# Designing a nanobody against a Pseudomonadota antibiotic biosynthesis monooxygenase

Target, an antibiotic biosynthesis monooxygenase (possibly one domain of it): MTTMVTLEFPMKDGMQSGFLELLGGALADTRAFDGCIKVETFSETDGSSVLLVEHWKSRKHQEAYFQWRIETGLVALIEPYMAGAPITKYYEIRAE

Starting nanobody, numbered sequentially along the chain: EVQLVESGGGLVQAGGSLRLSCVASGITEDIDYMAWYRQPPGNERDWVATIYYDALFYADSVKGRFTVSRDNAKNTLYLQMNSLEPEDTATYYCWDEDENIWGQGTLVTVSS

Predicted starting complex, target first:
Amino acid sequence: MTTMVTLEFPMKDGMQSGFLELLGGALADTRAFDGCIKVETFSETDGSSVLLVEHWKSRKHQEAYFQWRIETGLVALIEPYMAGAPITKYYEIRAE
Amino acid sequence: EVQLVESGGGLVQAGGSLRLSCVASGITEDIDYMAWYRQPPGNERDWVATIYYDALFYADSVKGRFTVSRDNAKNTLYLQMNSLEPEDTATYYCWDEDENIWGQGTLVTVSS
């Protein structure tokens, strides 16, 4: 049911700070989107990546959100910052 | 079973063009997330270009010269390579994210 999702954004050299600023403008809409429970942002200390850890009511809620981002153009805006495409992984929350 | 087969490599002079193809057999959905990588002789495999839904991503070294595209009717990913330089000499591989599989590669040699 509840799904944890990681998005890792590989950063071009020197681009992490600008990317974090872009995320700061975007994540309010992420947090407001139907099914979003929590979003946390982590920056790798050497500047090489940014990691989002997201909690959603379901995988389908996150997929609907991502479709909306594709349709509204955010994915195209991140390209200048990226050393490669984002890496997405889906995790089940465990009781251990 | 999904298999990836690259083709279109060969010998070309600097300044020339080639188009690589990657046919994804066994795929039942549109190409949403696939990439090209290359391995220069004696070096690590380097990322070249990615198709990611409606977005295209390029390494700085190829931006403006290479174009990635797809034809979903043919289950084929393309890499159009223009203004080729000797530094583009490598074995080119396609990669499918969904299955995390690689093709066997196609060799591109750019002579000066």

Every structure and binding verdict here comes from computation rather than experiment.

## Step 1: Tyr52Ala/Phe57Tyr

This variant ranks lower than the starting design. In the starting nanobody's CDR2, Tyr52 rests against the target's Phe66, Val75, Ala85 and Pro86, while Phe57 meets target Glu79, Met82 and Ala85. The variant has no reliable docked position. Removing a ring from this largely nonpolar patch could be responsible, as could adding a hydroxyl to the other.

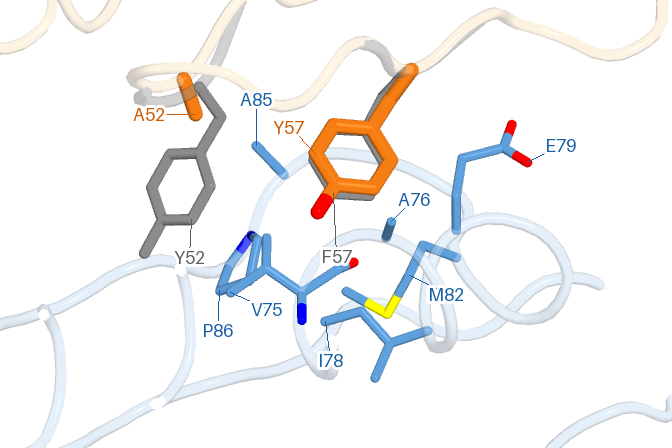
Tyr52Ala/Phe57Tyr overlaid on the baseline pose near target Val75, Glu79 and Pro86, with old side chains gray, new ones orange and target residues blue. In every panel, a dashed line is a polar contact in that particular model; only those that persist from model to model count as bonds in the text.

## Step 2: Tyr33Asp

With this CDR1 replacement, the nanobody is a better predicted binder and becomes the baseline. Tyr33 lies against target Ala85 and hydrogen-bonds to the Pro86 backbone, whereas Asp33 only grazes those residues. Meanwhile, binder Phe57 gains contact with Pro86, and binder Tyr58 forms a backbone hydrogen bond to target Glu79. The shorter side chain may let CDR2 settle more closely.

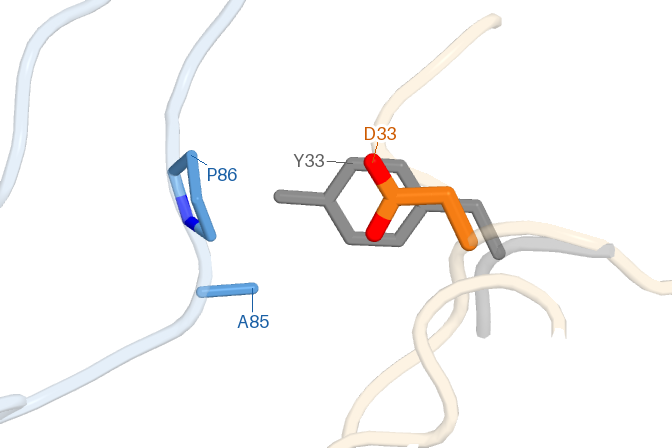
Tyr33Asp beside target Ala85 and Pro86.

## Step 3: Phe57Trp/Asp98Phe

Predicted binding is much weaker, and the complex cannot be modelled with confidence. In the baseline, Phe57 sits among target Ile78, Glu79, Met82, Gly84, Ala85 and Pro86, while Asp98 in CDR3 has no stable partner. The larger indole may not fit these surroundings, though the two replacements are not separated here.

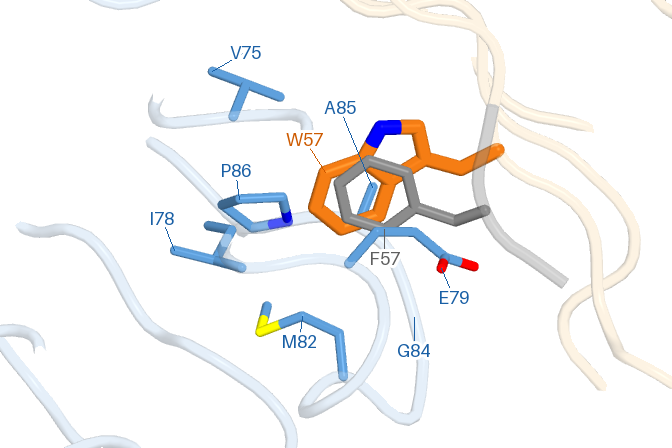
Phe57Trp among target Ile78, Glu79, Met82 and Pro86.

## Step 4: Leu56Phe/Phe57Asp/Glu97Leu

The trio comes out far behind in the prediction, with no dependable binding arrangement. Binder Leu56 only brushes target Glu79, and binder Glu97 only brushes Ile87 and Thr88. That makes Phe57Asp the main suspect, since it would put a carboxylate on a greasy surface beside the acidic Glu79.

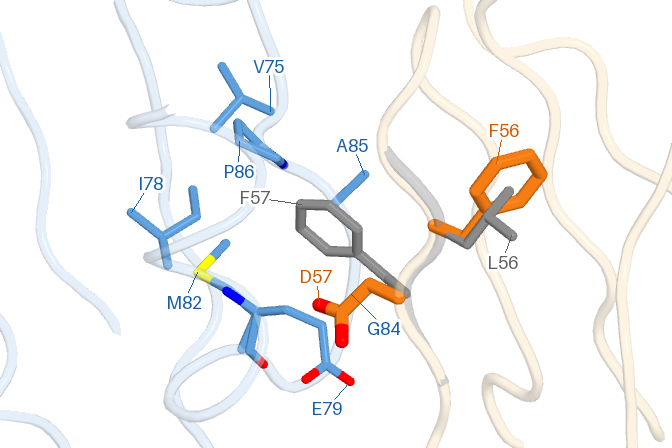
Leu56Phe and Phe57Asp overlaid on the baseline pose near target Val75, Glu79 and Met82.

## Step 5: Asp54Trp/Phe57Lys/Tyr58Arg

This design is a much poorer predicted binder. The replacements affect Asp54, which touches target Ile70, the Phe57 ring, and Tyr58 with its backbone bond to Glu79. No convincing complex emerges. Lysine could in principle pair with Glu79, but it would poorly replace a broad aromatic face, and either other replacement may also hurt.

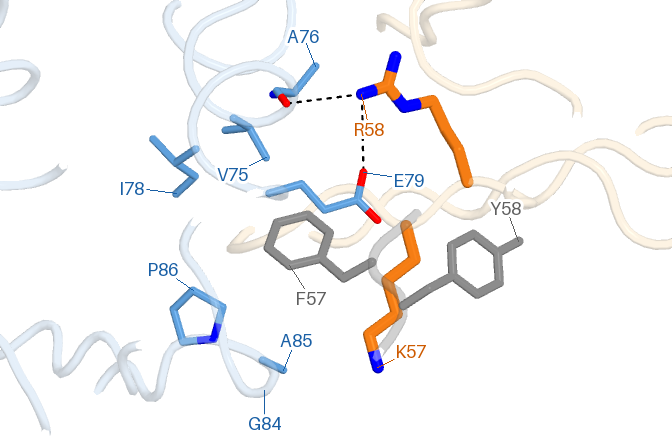
Phe57Lys and Tyr58Arg near target Val75, Ile78 and Glu79.

## Step 6: Glu97Lys

The charge reversal in CDR3 ranks lower. Where Glu97 skims target Ile87 and Thr88, Lys97 hydrogen-bonds to the Thr88 backbone, but the bond between binder Tyr58 and target Glu79 disappears. A local gain apparently comes at a cost elsewhere, so it pays to inspect the whole interface.

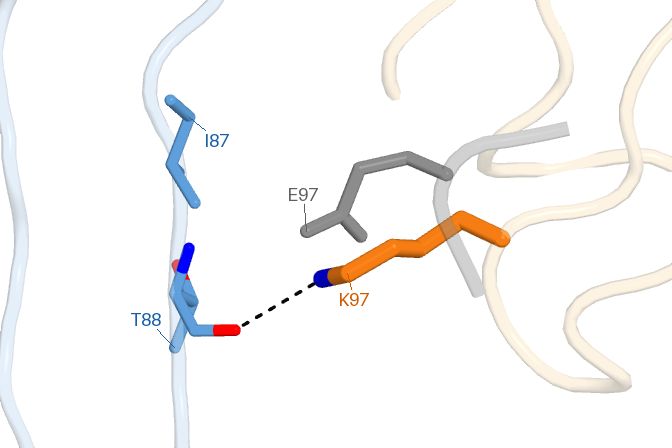
Glu97Lys beside target Ile87 and Thr88.

## Step 7: Tyr52Gln/Phe57Trp

The pair comes out ahead in the prediction and is carried forward. Gln52 keeps tyrosine's contact with target Phe66 and trades its other packing for a hydrogen bond to the Pro86 backbone. Trp57 retains Ile78, Glu79, Ala85 and Pro86, leaves Met82 and Gly84, and takes over Val75.

Elsewhere, binder Tyr53 gains target Gln67, and binder Glu97 settles onto Ile87. Binder Ala55 moves from Val75 to Ile70, which Asp54 largely releases, and binder Lys63 no longer sits close to the like-charged target Lys12. Since Trp57 also appears in step 3, where Tyr52 remains, a plausible reading is that the slimmer glutamine makes room for the indole.

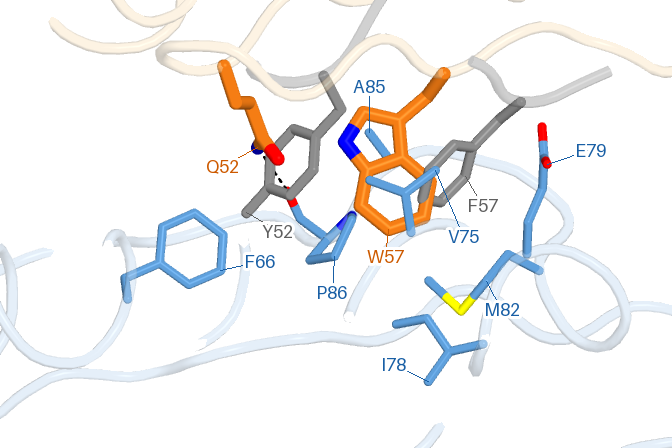
Tyr52Gln/Phe57Trp against target Phe66, Val75, Ile78 and Pro86.

## Step 8: Tyr53Asn/Leu56Pro/Trp57Phe

Predicted binding is far weaker than for the new baseline, and the nanobody's placement becomes uncertain. Tyr53 covers target Phe66, Gln67 and Ile70, and Trp57 spans from Val75 to Pro86, so shrinking both probably strips away much of the packing. Leu56 hardly meets Val75, but proline could distort the loop.

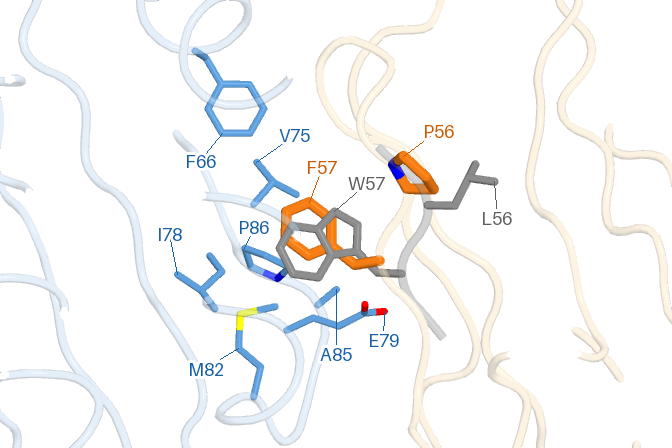
Leu56Pro and Trp57Phe near target Phe66, Val75 and Glu79.

## Step 9: Thr50Leu

This single replacement ranks far lower. Thr50, at the base of CDR2, sits directly against target Ala85, and with leucine there is no trustworthy model of the complex. The likely explanation is crowding, as extra hydrophobic bulk helps only where there is space for it.

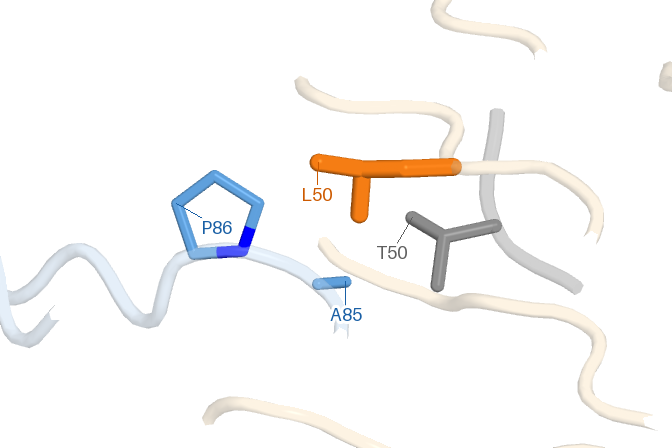
Thr50Leu beside target Ala85 and Pro86.

## Step 10: Asp98Phe

The variant is about level in the prediction, so the baseline stays. Asp98 has no lasting contact, while Phe98 lies against Thr88 and Tyr90 on a target strand. This new packing brings no clear benefit by itself. Its tolerance here does point toward Trp57 beside Tyr52 as the difficulty in step 3.

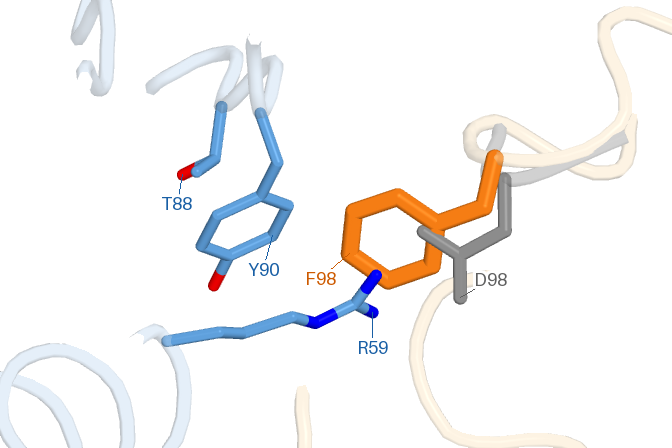
Asp98Phe near target Arg59, Thr88 and Tyr90.

## Step 11: Glu97Asp

Predicted binding is essentially unchanged, and Glu97 is kept. Glutamate rests on target Ile87 and hydrogen-bonds to the Thr88 backbone, whereas the shorter aspartate scarcely reaches either. These contacts seem to contribute little in this setting.

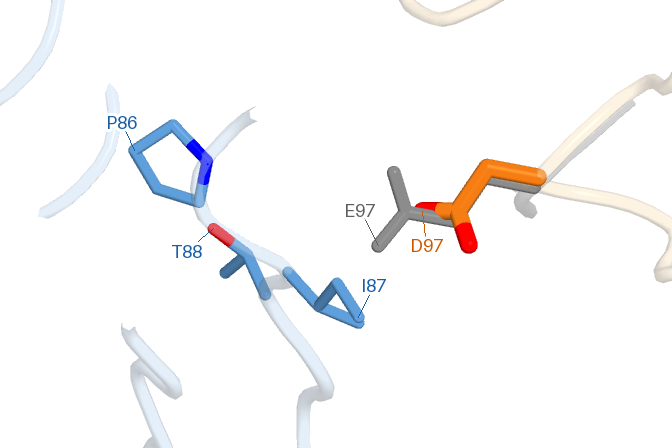
Glu97Asp beside target Pro86, Ile87 and Thr88.

## Step 12: Tyr53Asn/Asp98Gly

The result is a poorer predicted binder. Asn53 keeps none of tyrosine's steady contacts with target Phe66, Gln67 and Ile70. Position 98 stays unengaged as glycine, although neighbouring Glu97 loses its bond to target Thr88. Given how little that bond seems to matter in step 11, the missing ring is the likelier cause.

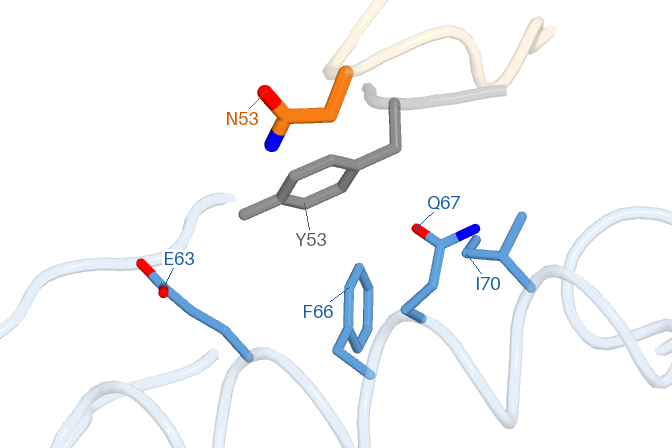
Tyr53Asn facing target Glu63, Phe66, Gln67 and Ile70.

## Step 13: Tyr53Asn/Ala55Ile/Trp57Tyr

This combination falls far behind in the prediction and yields no well-defined complex. Besides removing the Tyr53 ring, it enlarges Ala55, which already touches target Ile70, and puts a smaller ring where Trp57 meets Val75 and Ile78. Lost packing and crowding could both contribute.

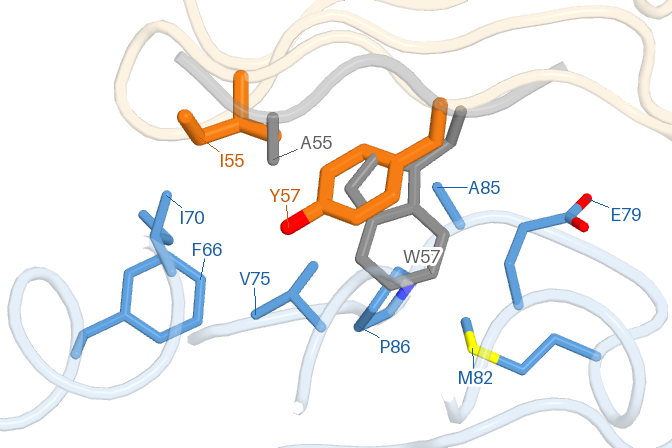
Ala55Ile and Trp57Tyr near target Ile70, Val75 and Glu79.

## Step 14: Asp54Gly/Leu56Thr/Tyr58Ser

These CDR2 replacements rank lower. Gly54 gives up a faint contact with target Ile70, Thr56 skims Val75 just as leucine does, and Ser58 turns a light touch on Glu79 into a backbone hydrogen bond. Binder Tyr53 gains a hydrogen bond to target Tyr90 but leaves Gln67. The contacts do not clearly explain the decline.

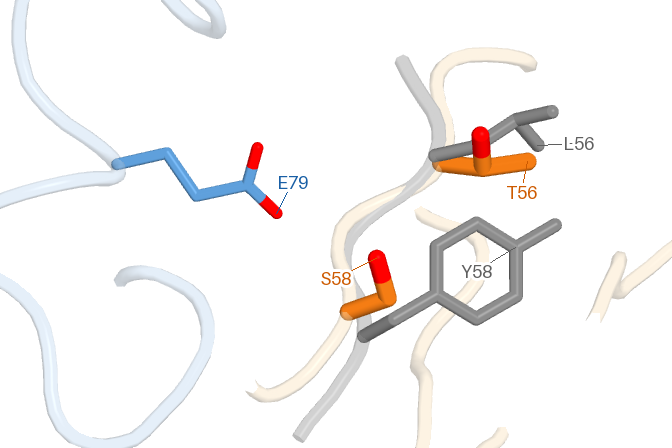
Leu56Thr and Tyr58Ser near target Glu79.

## Step 15: Asp54Thr/Glu97Gln/Asp98Phe

Predicted binding is stronger, and all three replacements enter the baseline. Thr54, like aspartate, only grazes target Ile70, and Gln97 preserves the Ile87 contact and the Thr88 backbone bond. Phe98 again lies on Thr88 and Tyr90, while binder Trp57 extends to target Leu74.

Removing acidic groups may lower the cost of shedding water at the interface, or ease repulsion from a target that is acidic overall. Phe98 alone makes little difference in step 10, so the gain seems to need at least one of its companions.

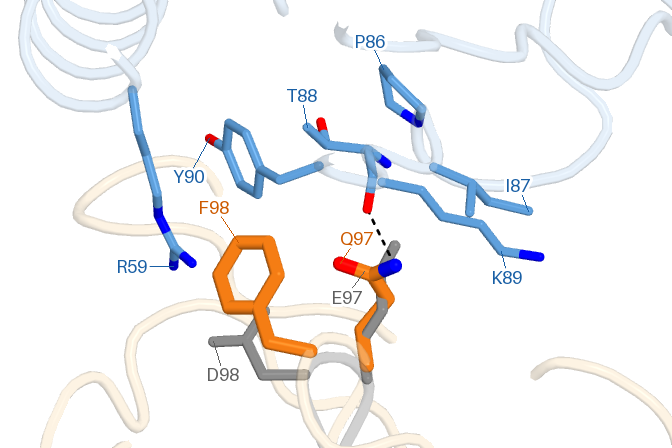
Glu97Gln and Asp98Phe along target Ile87, Thr88 and Tyr90.

## Step 16: Ile31Leu/Thr50Ser

The pair ranks higher and is kept. Position 31 in CDR1 has no steady target contact with either side chain. Ser50 touches target Ala85 more lightly than threonine does, and binder Phe98 loses Thr88 while keeping Tyr90. Relief of crowding would fit step 9, but the contacts show no obvious gain, and Leu31 could act indirectly.

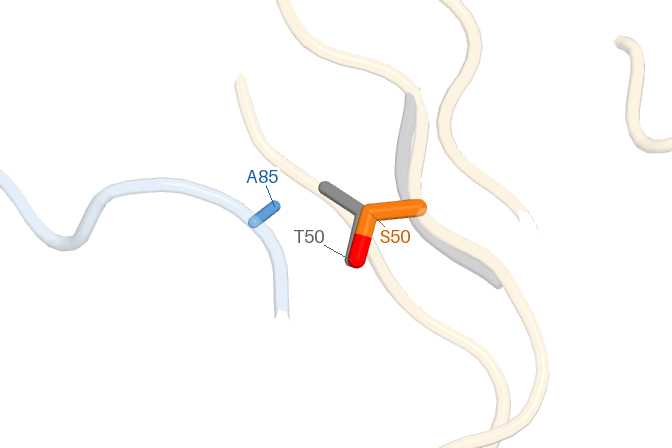
Thr50Ser beside target Ala85.

## What the predictions favor for this target

The best design overall carries Ile31Leu/Tyr33Asp/Thr50Ser/Tyr52Gln/Asp54Thr/Phe57Trp/Glu97Gln/Asp98Phe. It is a far better predicted binder than the start, with a confidently modelled interface.

Final nanobody: EVQLVESGGGLVQAGGSLRLSCVASGITEDLDDMAWYRQPPGNERDWVASIQYTALWYADSVKGRFTVSRDNAKNTLYLQMNSLEPEDTATYYCWDQFENIWGQGTLVTVSS

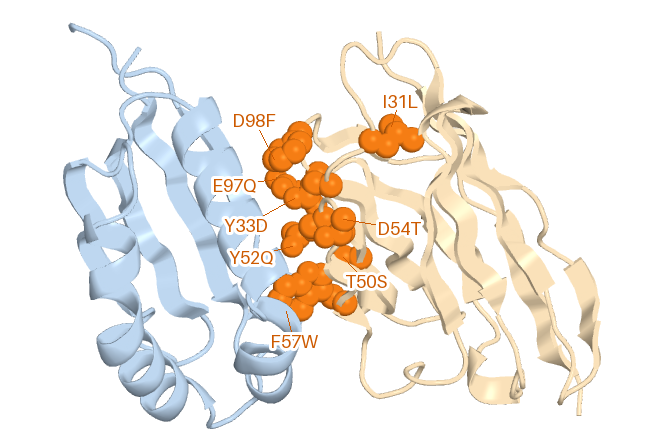
The whole final complex, with the target pale blue, the binder pale orange and side chains that differ from the start as orange spheres.

The predictions favor a CDR2 that covers the target's nonpolar surface with aromatic rings. Binder Trp57 spans target Leu74, Val75, Ile78, Glu79, Ala85 and Pro86, while binder Tyr53 covers Phe66, Gln67 and Ile70, with Ala55 also against Ile70. Tryptophan at 57 is favored together with glutamine at 52, which touches Phe66 and hydrogen-bonds to the Pro86 backbone.

Near target Ala85, modest side chains are preferred, with aspartate at binder position 33 and serine or threonine at 50. Neutral Thr54, Gln97 and Phe98 are favored as a group, the latter two lying along target Ile87, Thr88 and Tyr90. The binder's framework contributes Trp47 against target Ala83 and Gly84, plus salt bridges from Asp60 to target Lys12 and from Lys63 to target Glu79, though these positions are never varied.

The predictions argue against leucine at binder position 50 and lysine at 97, each tested alone. From combined replacements, they also discourage a charge at 57, asparagine at 53, and Trp57 while Tyr52 remains.